# Shaping a minibinder's interface with kinesin light chain

The starting design was an 87-residue minibinder that laid two helices against a largely helical surface of kinesin light chain from Rotaria magnacalcarata. All structures and outcomes here were predicted by a model, without experimental checks.

Target sequence: MAMFYNNIGIIYDEEKKYFEALDFYEKSLDIQEKHLPADHPDLGTSYNNIGIVHDCLGHSDLALDHYNRSLKIKLKSLPAQHPDIADTYVNIGLVYEDKDELEVALILPQNA

Starting binder: SEEILREMRELALMVYPRLARRRPERGGPPGDLPHLRRVFRAILRAMAQAAFNRWREANGGQTSEEEDREFVRRLQELIAEILRELF

This is the structural model for those sequences.
């Protein structure tokens, strides 16, 4: 069921029907969250895909939010050098290029 | 630790060529090396935050302020080193 909804989302994304793509990606994500461990790599992939659609819609903050959720999962579930982690960082970089305002994530909350 | 820093460097070197070879859809300015450097620095800072979080978790979330500052300094040095190497 989750894979079916994800595949429909991909089709709508390819047709540039971004709101429909989001709807089906969210349905897929809801099913995945109920049946998969919280750190399962498929959840990371789903968050990345939703982020891409938000970037296409010009929703830069929502895109970054979803990419960060994807990273959190992927960093726990995949080797540190996994291409999927690199892909998500590249996607974050593309959002930064589009924002024209390079608001930098704090290196650290400081005074930790 | 040393492993977390080494892994961050390897990831950064994997990301850089992929970012540099992609063409911005919205027309990055011509002669984009300074802009690419700014964007990549932002990515390195995001990686450093993730590395710090991993390091704290590996230490049970119980690191002193002195330990935190030292690891941040090492991350900042790594970022500077990577940028100097690539730019």
């Amino acid at each position: 069921m989750a894979m079916f909804y994800n595949n429909i989302g991909i089709i709508y994304d390819e047709e540039k029907k971004y709101f429909e793509a989001l709807d089906f990606y969210e349905k897929s994500l809801d099913i995945q969250e109920k049946h998969l461990p919280a750190d399962h790599p498929d959840l990371g992939t789903s968050y990345n895909n939703i982020g891409i659609v938000h970037d296409c819609l010009g929703h830069s903050d929502l895109a970054l939010d979803h990419y960060n959720r994807s990273l959190k999962i992927k960093l726990k579930s995949l080797p540190a050098q996994h291409p999927d982690i690199a892909d998500t960082y590249v996607n974050i970089g593309l959002v930064y290029e589009d924002k024209d305002e390079l608001e930098v994530a704090l290196i650290l909350p400081q005074n930790a | 630790s040393e492993e977390i820093l080494r892994e961050m460097r390897e990831l950064a070197l994997m990301v850089y060529p992929r970012l540099a070879r992609r063409r911005p859809e919205r027309g990055g300015p011509p002669g984009d090396l300074p802009h690419l450097r700014r964007v990549f620095r932002a990515i390195l800072r995001a990686m450093a935050q993730a590395a710090f979080n991993r390091w704290r978790e590996a230490n049970g979330g119980q690191t002193s302020e002195e330990e935190d500052r030292e690891f941040v300094r090492r991350l900042q040095e790594l970022i500077a080193e990577i940028l100097r190497e690539l730019f």

On binder helix 1, Leu11, Met14 and Val15 gathered around target Ala86, while Arg18 paired with target Asp87. Helix 2 set Val39 and Ile43 against target Gly93, and Met47 against target Tyr89. Each mutant was compared with the parent sequence, meaning the best design so far, and only improvements were carried forward.

## Where the two helices met the target

Given L19H, the model expected diminished binding. Leu19, on binder helix 1, had brushed target Val90, Gly93, Leu94 and Glu97, whereas histidine only grazed Val90. A polar ring probably suited this mostly nonpolar patch less well.

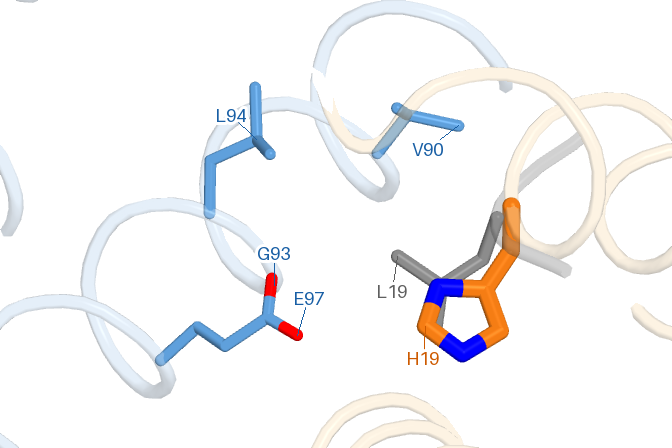
L19H beside target Val90, Gly93, Leu94 and Glu97, with the old side chain gray, the new one orange and target residues blue. The close-ups each come from a single predicted structure, whose polar contacts are dashed; only those that persist from model to model count as bonds in the text.

With H35Y, on helix 2, the binder was predicted to hold the target about as firmly. Tyrosine stayed against target Glu97 and also reached Leu102, while helix 1 gained some contacts and lost others. Touching more surface brought no net benefit, so His35 stayed.

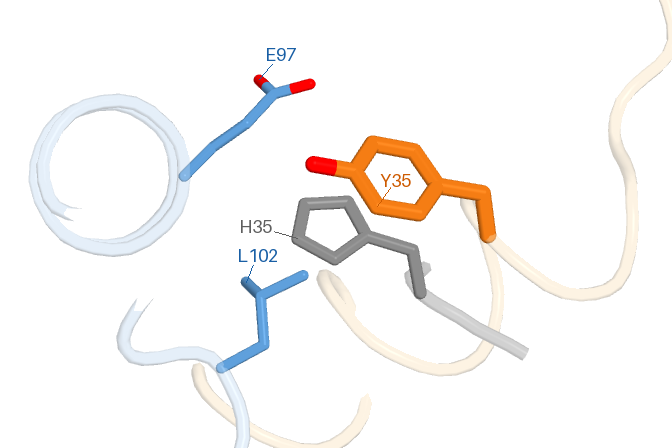
H35Y beside target Glu97 and Leu102.

For V15F, the computed binding outlook was strongly negative. Binder Val15 had nestled against target Ala86 and Tyr89, and with phenylalanine the model could not place the binder reliably. The ring may have been too large for that space.

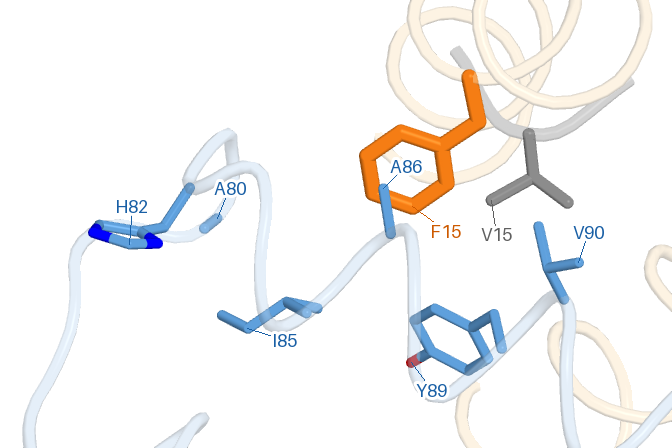
V15F among target Ile85, Ala86, Tyr89 and Val90.

Given M14I, predicted binding improved, and this mutant became the parent sequence. Isoleucine touched target Gln81 and Ala86 just as methionine had, while binder Leu19 settled onto target Val90 and binder His35 gained a hydrogen bond to target Glu97. A less flexible hydrophobic side chain may have seated helix 1 better.

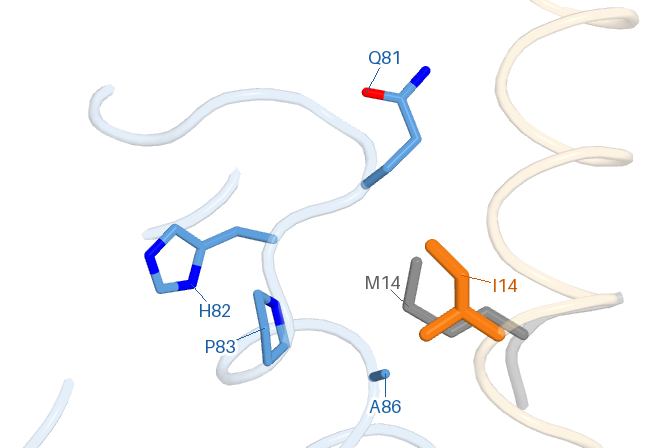
M14I near target Gln81, His82, Pro83 and Ala86.

## Around target Gly93 and Leu94

With H35G and V39N together, the modelled binder held the target more firmly, and both were carried forward. Glycine gave up histidine's contact with target Glu97, but asparagine hydrogen-bonded to the backbone of target Gly93, which valine's side chain cannot do. Binder Arg22 also gained a hydrogen bond to target Asn91, and binder Arg26 a salt bridge to target Asp55. Neither substitution could be credited alone.

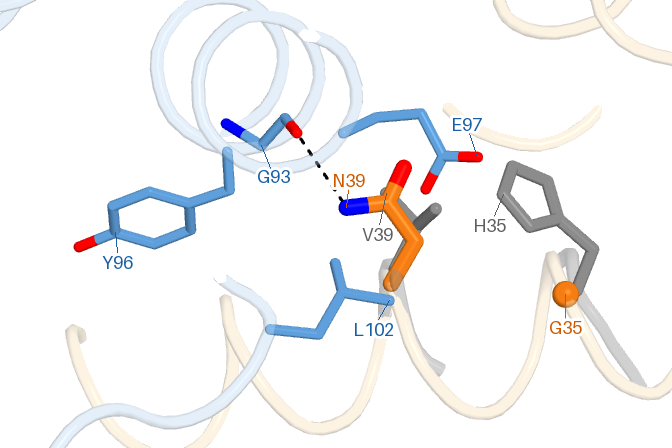
V39N and H35G with target Gly93, Tyr96, Glu97 and Leu102.

For N39V with A80V, the predicted binding outlook was negative. Valine at 39 replaced the bond to target Gly93 with simple packing, and binder Arg26 lost its salt bridges. Binder position 80, on helix 3, made no lasting target contact either way, so losing asparagine was the likelier cause.

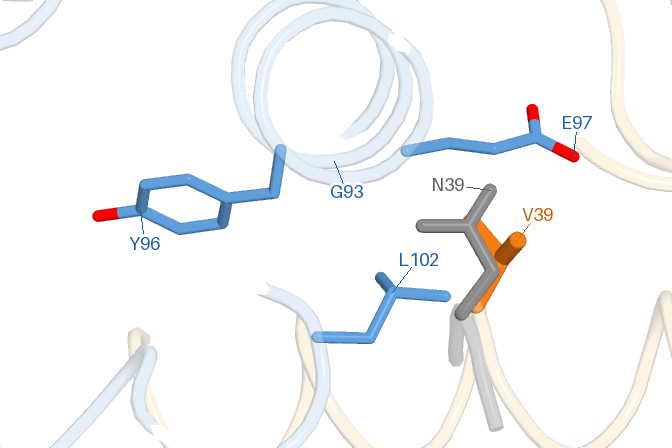
N39V facing target Gly93, Tyr96, Glu97 and Leu102.

Given N39H, the model expected greatly diminished binding and found no dependable arrangement for the complex. Asparagine had fitted beside target Gly93 and Leu102. Histidine can also form hydrogen bonds, so its larger, rigid ring was the more plausible problem.

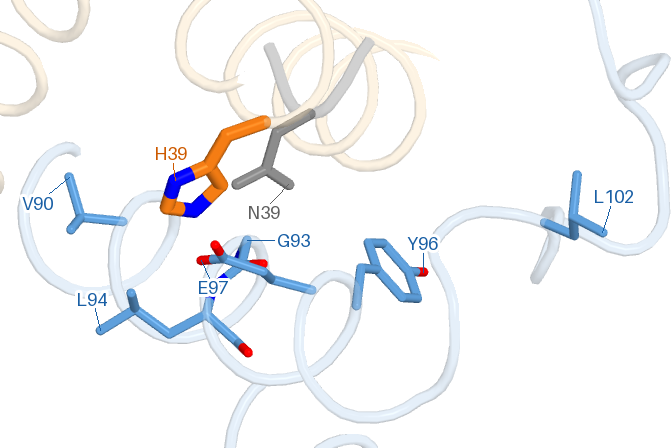
N39H near target Gly93, Leu94, Glu97 and Leu102.

With R26P, the binder's predicted hold was far less firm. Arg26, at the end of binder helix 1, had formed salt bridges with target Asp55 and Asp98 and rested on Leu94. Proline kept none of these, and binder Leu19 and Arg22 lost contacts too. Both the missing charge and proline's constrained backbone could have contributed.

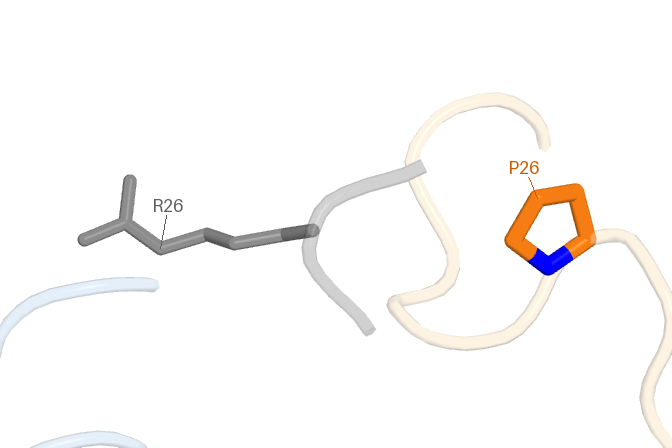
R26P, with the old binder laid onto the new pose and no target residue close enough to draw.

## The rim and the centre

For E10Q with R45V, the computed binding outlook was neutral, and neither was kept. Glutamine preserved glutamate's hydrogen bond to target Gln81, suggesting that the charge was unnecessary. On helix 2, valine lost arginine's bond to the backbone of target Val104 but lay against Val104 and Ala105.

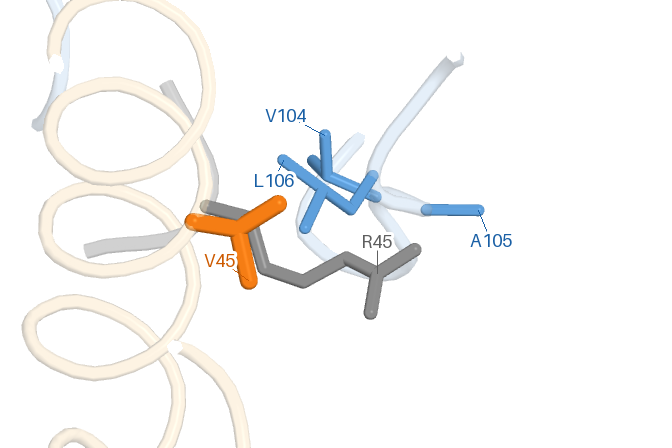
R45V beside target Val104, Ala105 and Leu106.

Given E7N, expected binding was essentially unaltered. Near the start of helix 1, asparagine kept glutamate's contact with target Ala80 and added a hydrogen bond to Gln81. Such bonds at a rim compete with water and often gain little. Binder Glu7 remained.

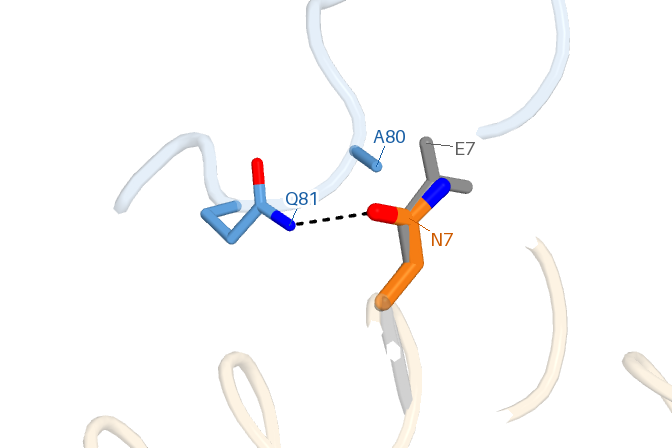
E7N next to target Ala80 and Gln81.

With N39Y, the binder was predicted to hold the target far less firmly, and its placement became uncertain. As with histidine, a ring probably could not fit where asparagine had reached the backbone of target Gly93.

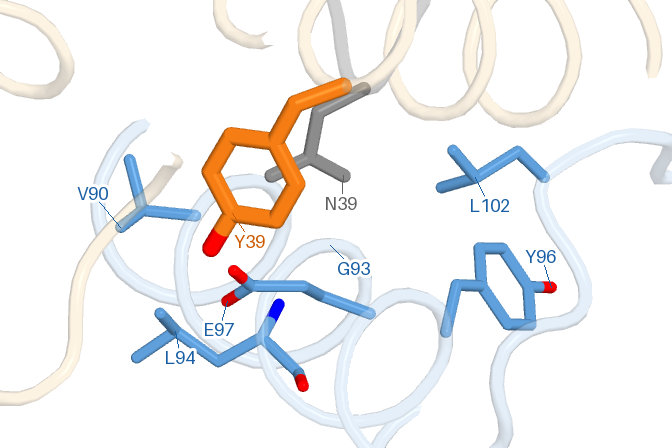
N39Y near target Gly93, Tyr96, Glu97 and Leu102.

For I43L, the modelled binding outlook was strongly negative. Leucine retained isoleucine's contacts with target Tyr89 and Gly93 and added Ile92 and Tyr96, but helix 1 lost contacts with target Ala86, Val90 and Asn91. Moving a single branch on helix 2 apparently disturbed how its neighbour sat.

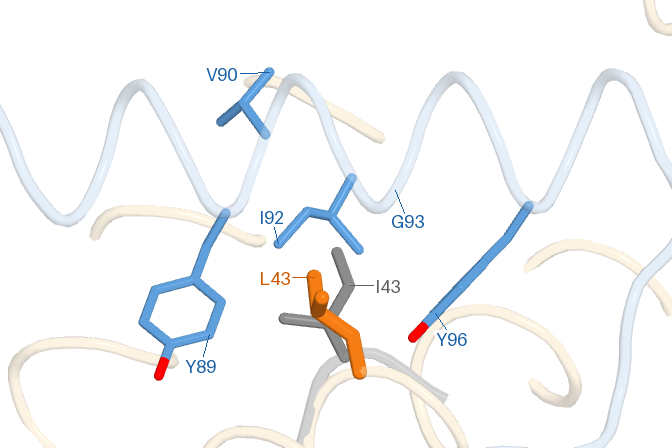
I43L among target Tyr89, Ile92, Gly93 and Tyr96.

## The arginines along both flanks

Given R18W, the model expected sharply diminished binding and could not settle on a bound structure. Binder Arg18 had formed a salt bridge with target Asp87. Tryptophan removed the charge and added bulk, either of which could explain the loss.

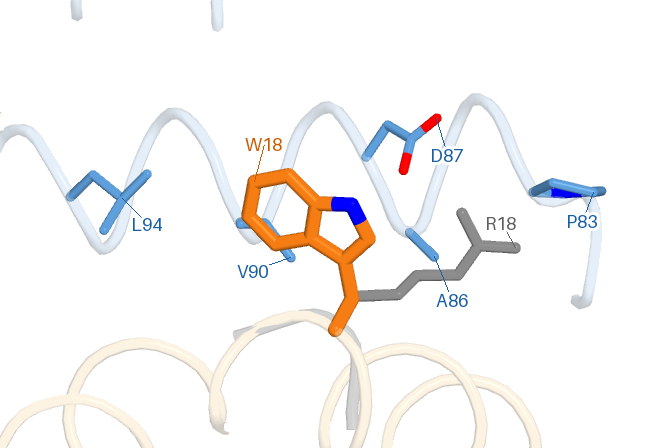
R18W laid onto the earlier design's pose, near target Pro83, Ala86, Asp87 and Val90.

With R45Y and Q49Y, the computed hold on the target was much weaker. The original helix 2 residues had hydrogen-bonded to the target backbone at Val104 and Ile107, respectively. The tyrosines offered only packing there, and binder Ile14 and Asn39 lost contacts. The rings may have shifted the binder, though their separate effects were unknown.

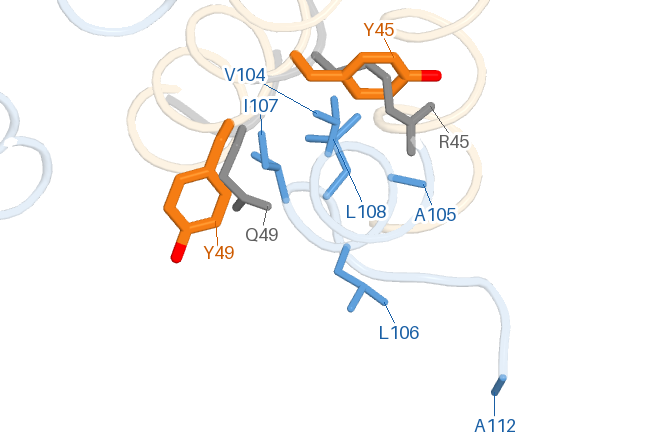
R45Y and Q49Y along target Val104, Leu106, Ile107 and Leu108.

For R45A, the predicted binding outlook was neutral. Alanine still touched target Val104 without arginine's hydrogen bond, so that bond appeared dispensable. The parent sequence kept Arg45.

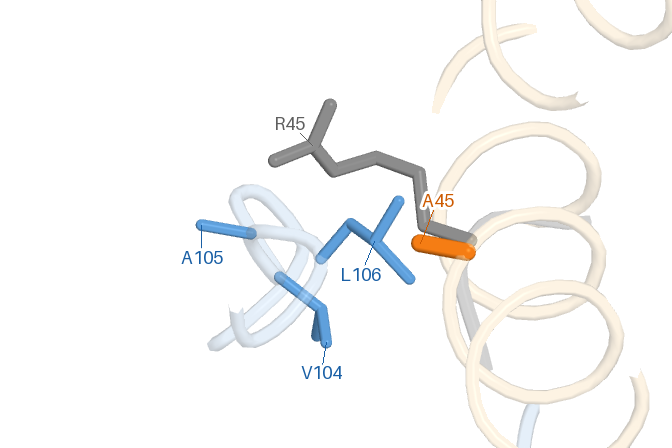
R45A beside target Val104, Ala105 and Leu106.

Given R22W, expected binding fell steeply. Binder Arg22 had lain across target Val90 and Leu94 while hydrogen-bonding to Asn91, but tryptophan only skimmed Val90. Arginine's flexible hydrocarbon stem and polar tip seemed to match this mixed surface better.

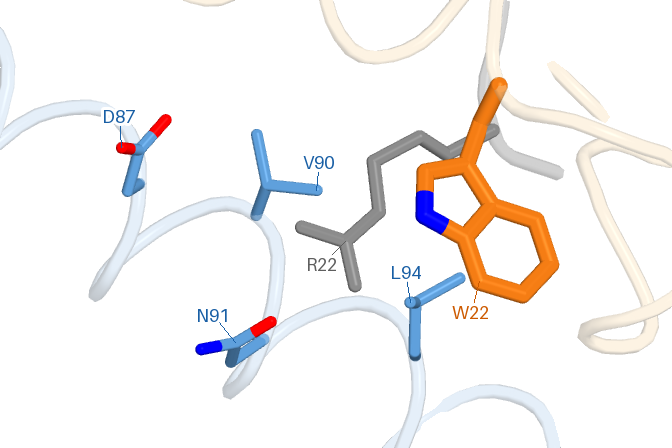
R22W near target Asp87, Val90, Asn91 and Leu94.

With R23T and A48M, the modelled binder held the target far less firmly. Threonine, on helix 1, lost arginine's salt bridge to target Glu97, while methionine, on helix 2, turned alanine's faint contact with target Leu106 into packing. The missing salt bridge was a plausible cause, but neither substitution was tested alone.

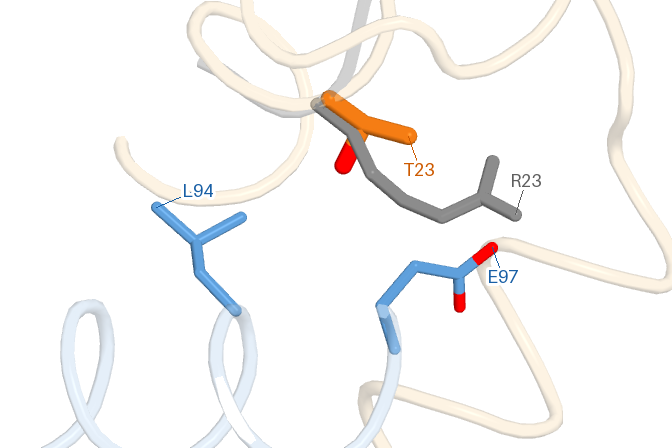
R23T beside target Leu94 and Glu97.

## Around target Ala86 and Tyr89

For I14H, the computed binding outlook was strongly negative. Histidine kept isoleucine's contact with target Gln81 but lost Ala86. Methionine and isoleucine had both reached that small nonpolar residue, suggesting that a polar ring covered it poorly.

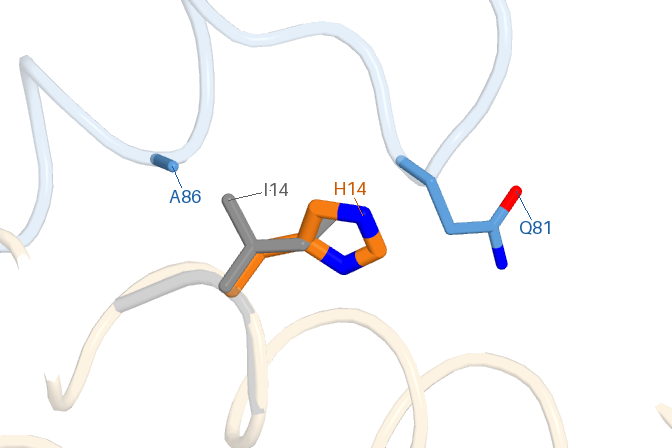
I14H next to target Gln81 and Ala86.

Given A46M, the model expected improved binding, and the substitution was kept. Alanine, on helix 2, had scarcely reached target Tyr89 and Tyr96, whereas methionine lay against Tyr89 and Ile92. Its flexible side chain probably filled unused hydrophobic space, outweighing the loss of hydrogen bonds from binder Arg45 and Gln49 to the target backbone.

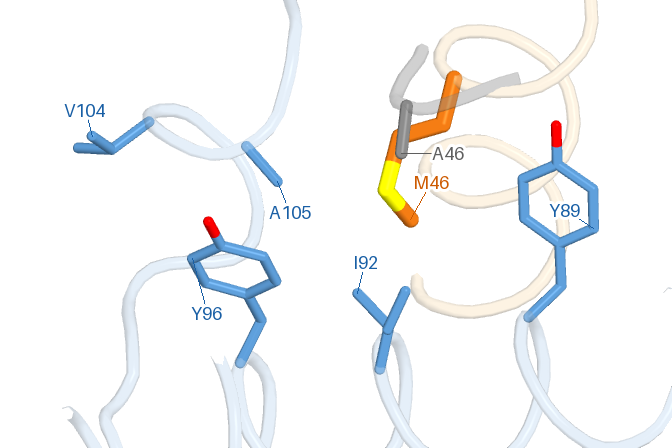
A46M among target Tyr89, Ile92 and Tyr96.

## What this target wants from a binder

The best design carried M14I, H35G, V39N and A46M. It was predicted to bind far better than the start, with a confidently modelled interface.

Final binder: SEEILREMRELALIVYPRLARRRPERGGPPGDLPGLRRNFRAILRMMAQAAFNRWREANGGQTSEEEDREFVRRLQELIAEILRELF

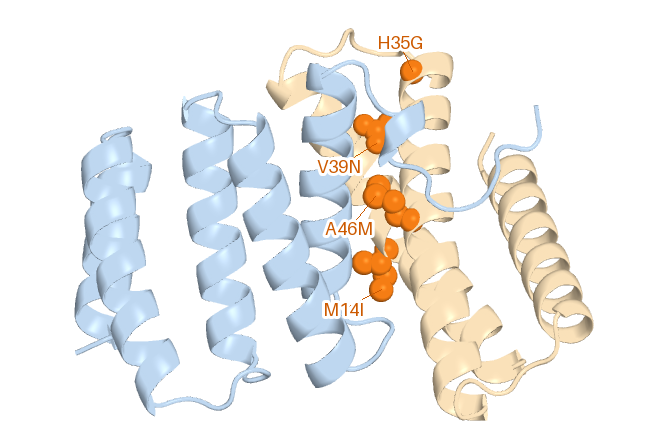
The final complex, with the target pale blue, the binder pale orange and side chains that differ from the start as orange spheres.

The predictions favored a closely fitted hydrophobic centre, with binder Leu11, Ile14 and Val15 around target Ala86, binder Leu19 over target Val90, and binder Ile43, Met46 and Met47 around target Tyr89. Shape mattered: position 46 benefited from a longer side chain, while 43 preferred isoleucine even to leucine. Beside target Gly93, they favored a compact hydrogen-bonding asparagine at binder position 39, accompanied here by glycine at 35.

Along helix 1, they favored arginines at 18, 23 and 26 facing the target's acidic residues, and at 22 reaching target Asn91. Binder positions 7, 10 and 35 were more forgiving, and 45 accepted small side chains. The model argued against rings at 14, 15, 18, 19, 22 and 39, proline at 26, paired tyrosines at 45 and 49, and threonine at 23 combined with methionine at 48.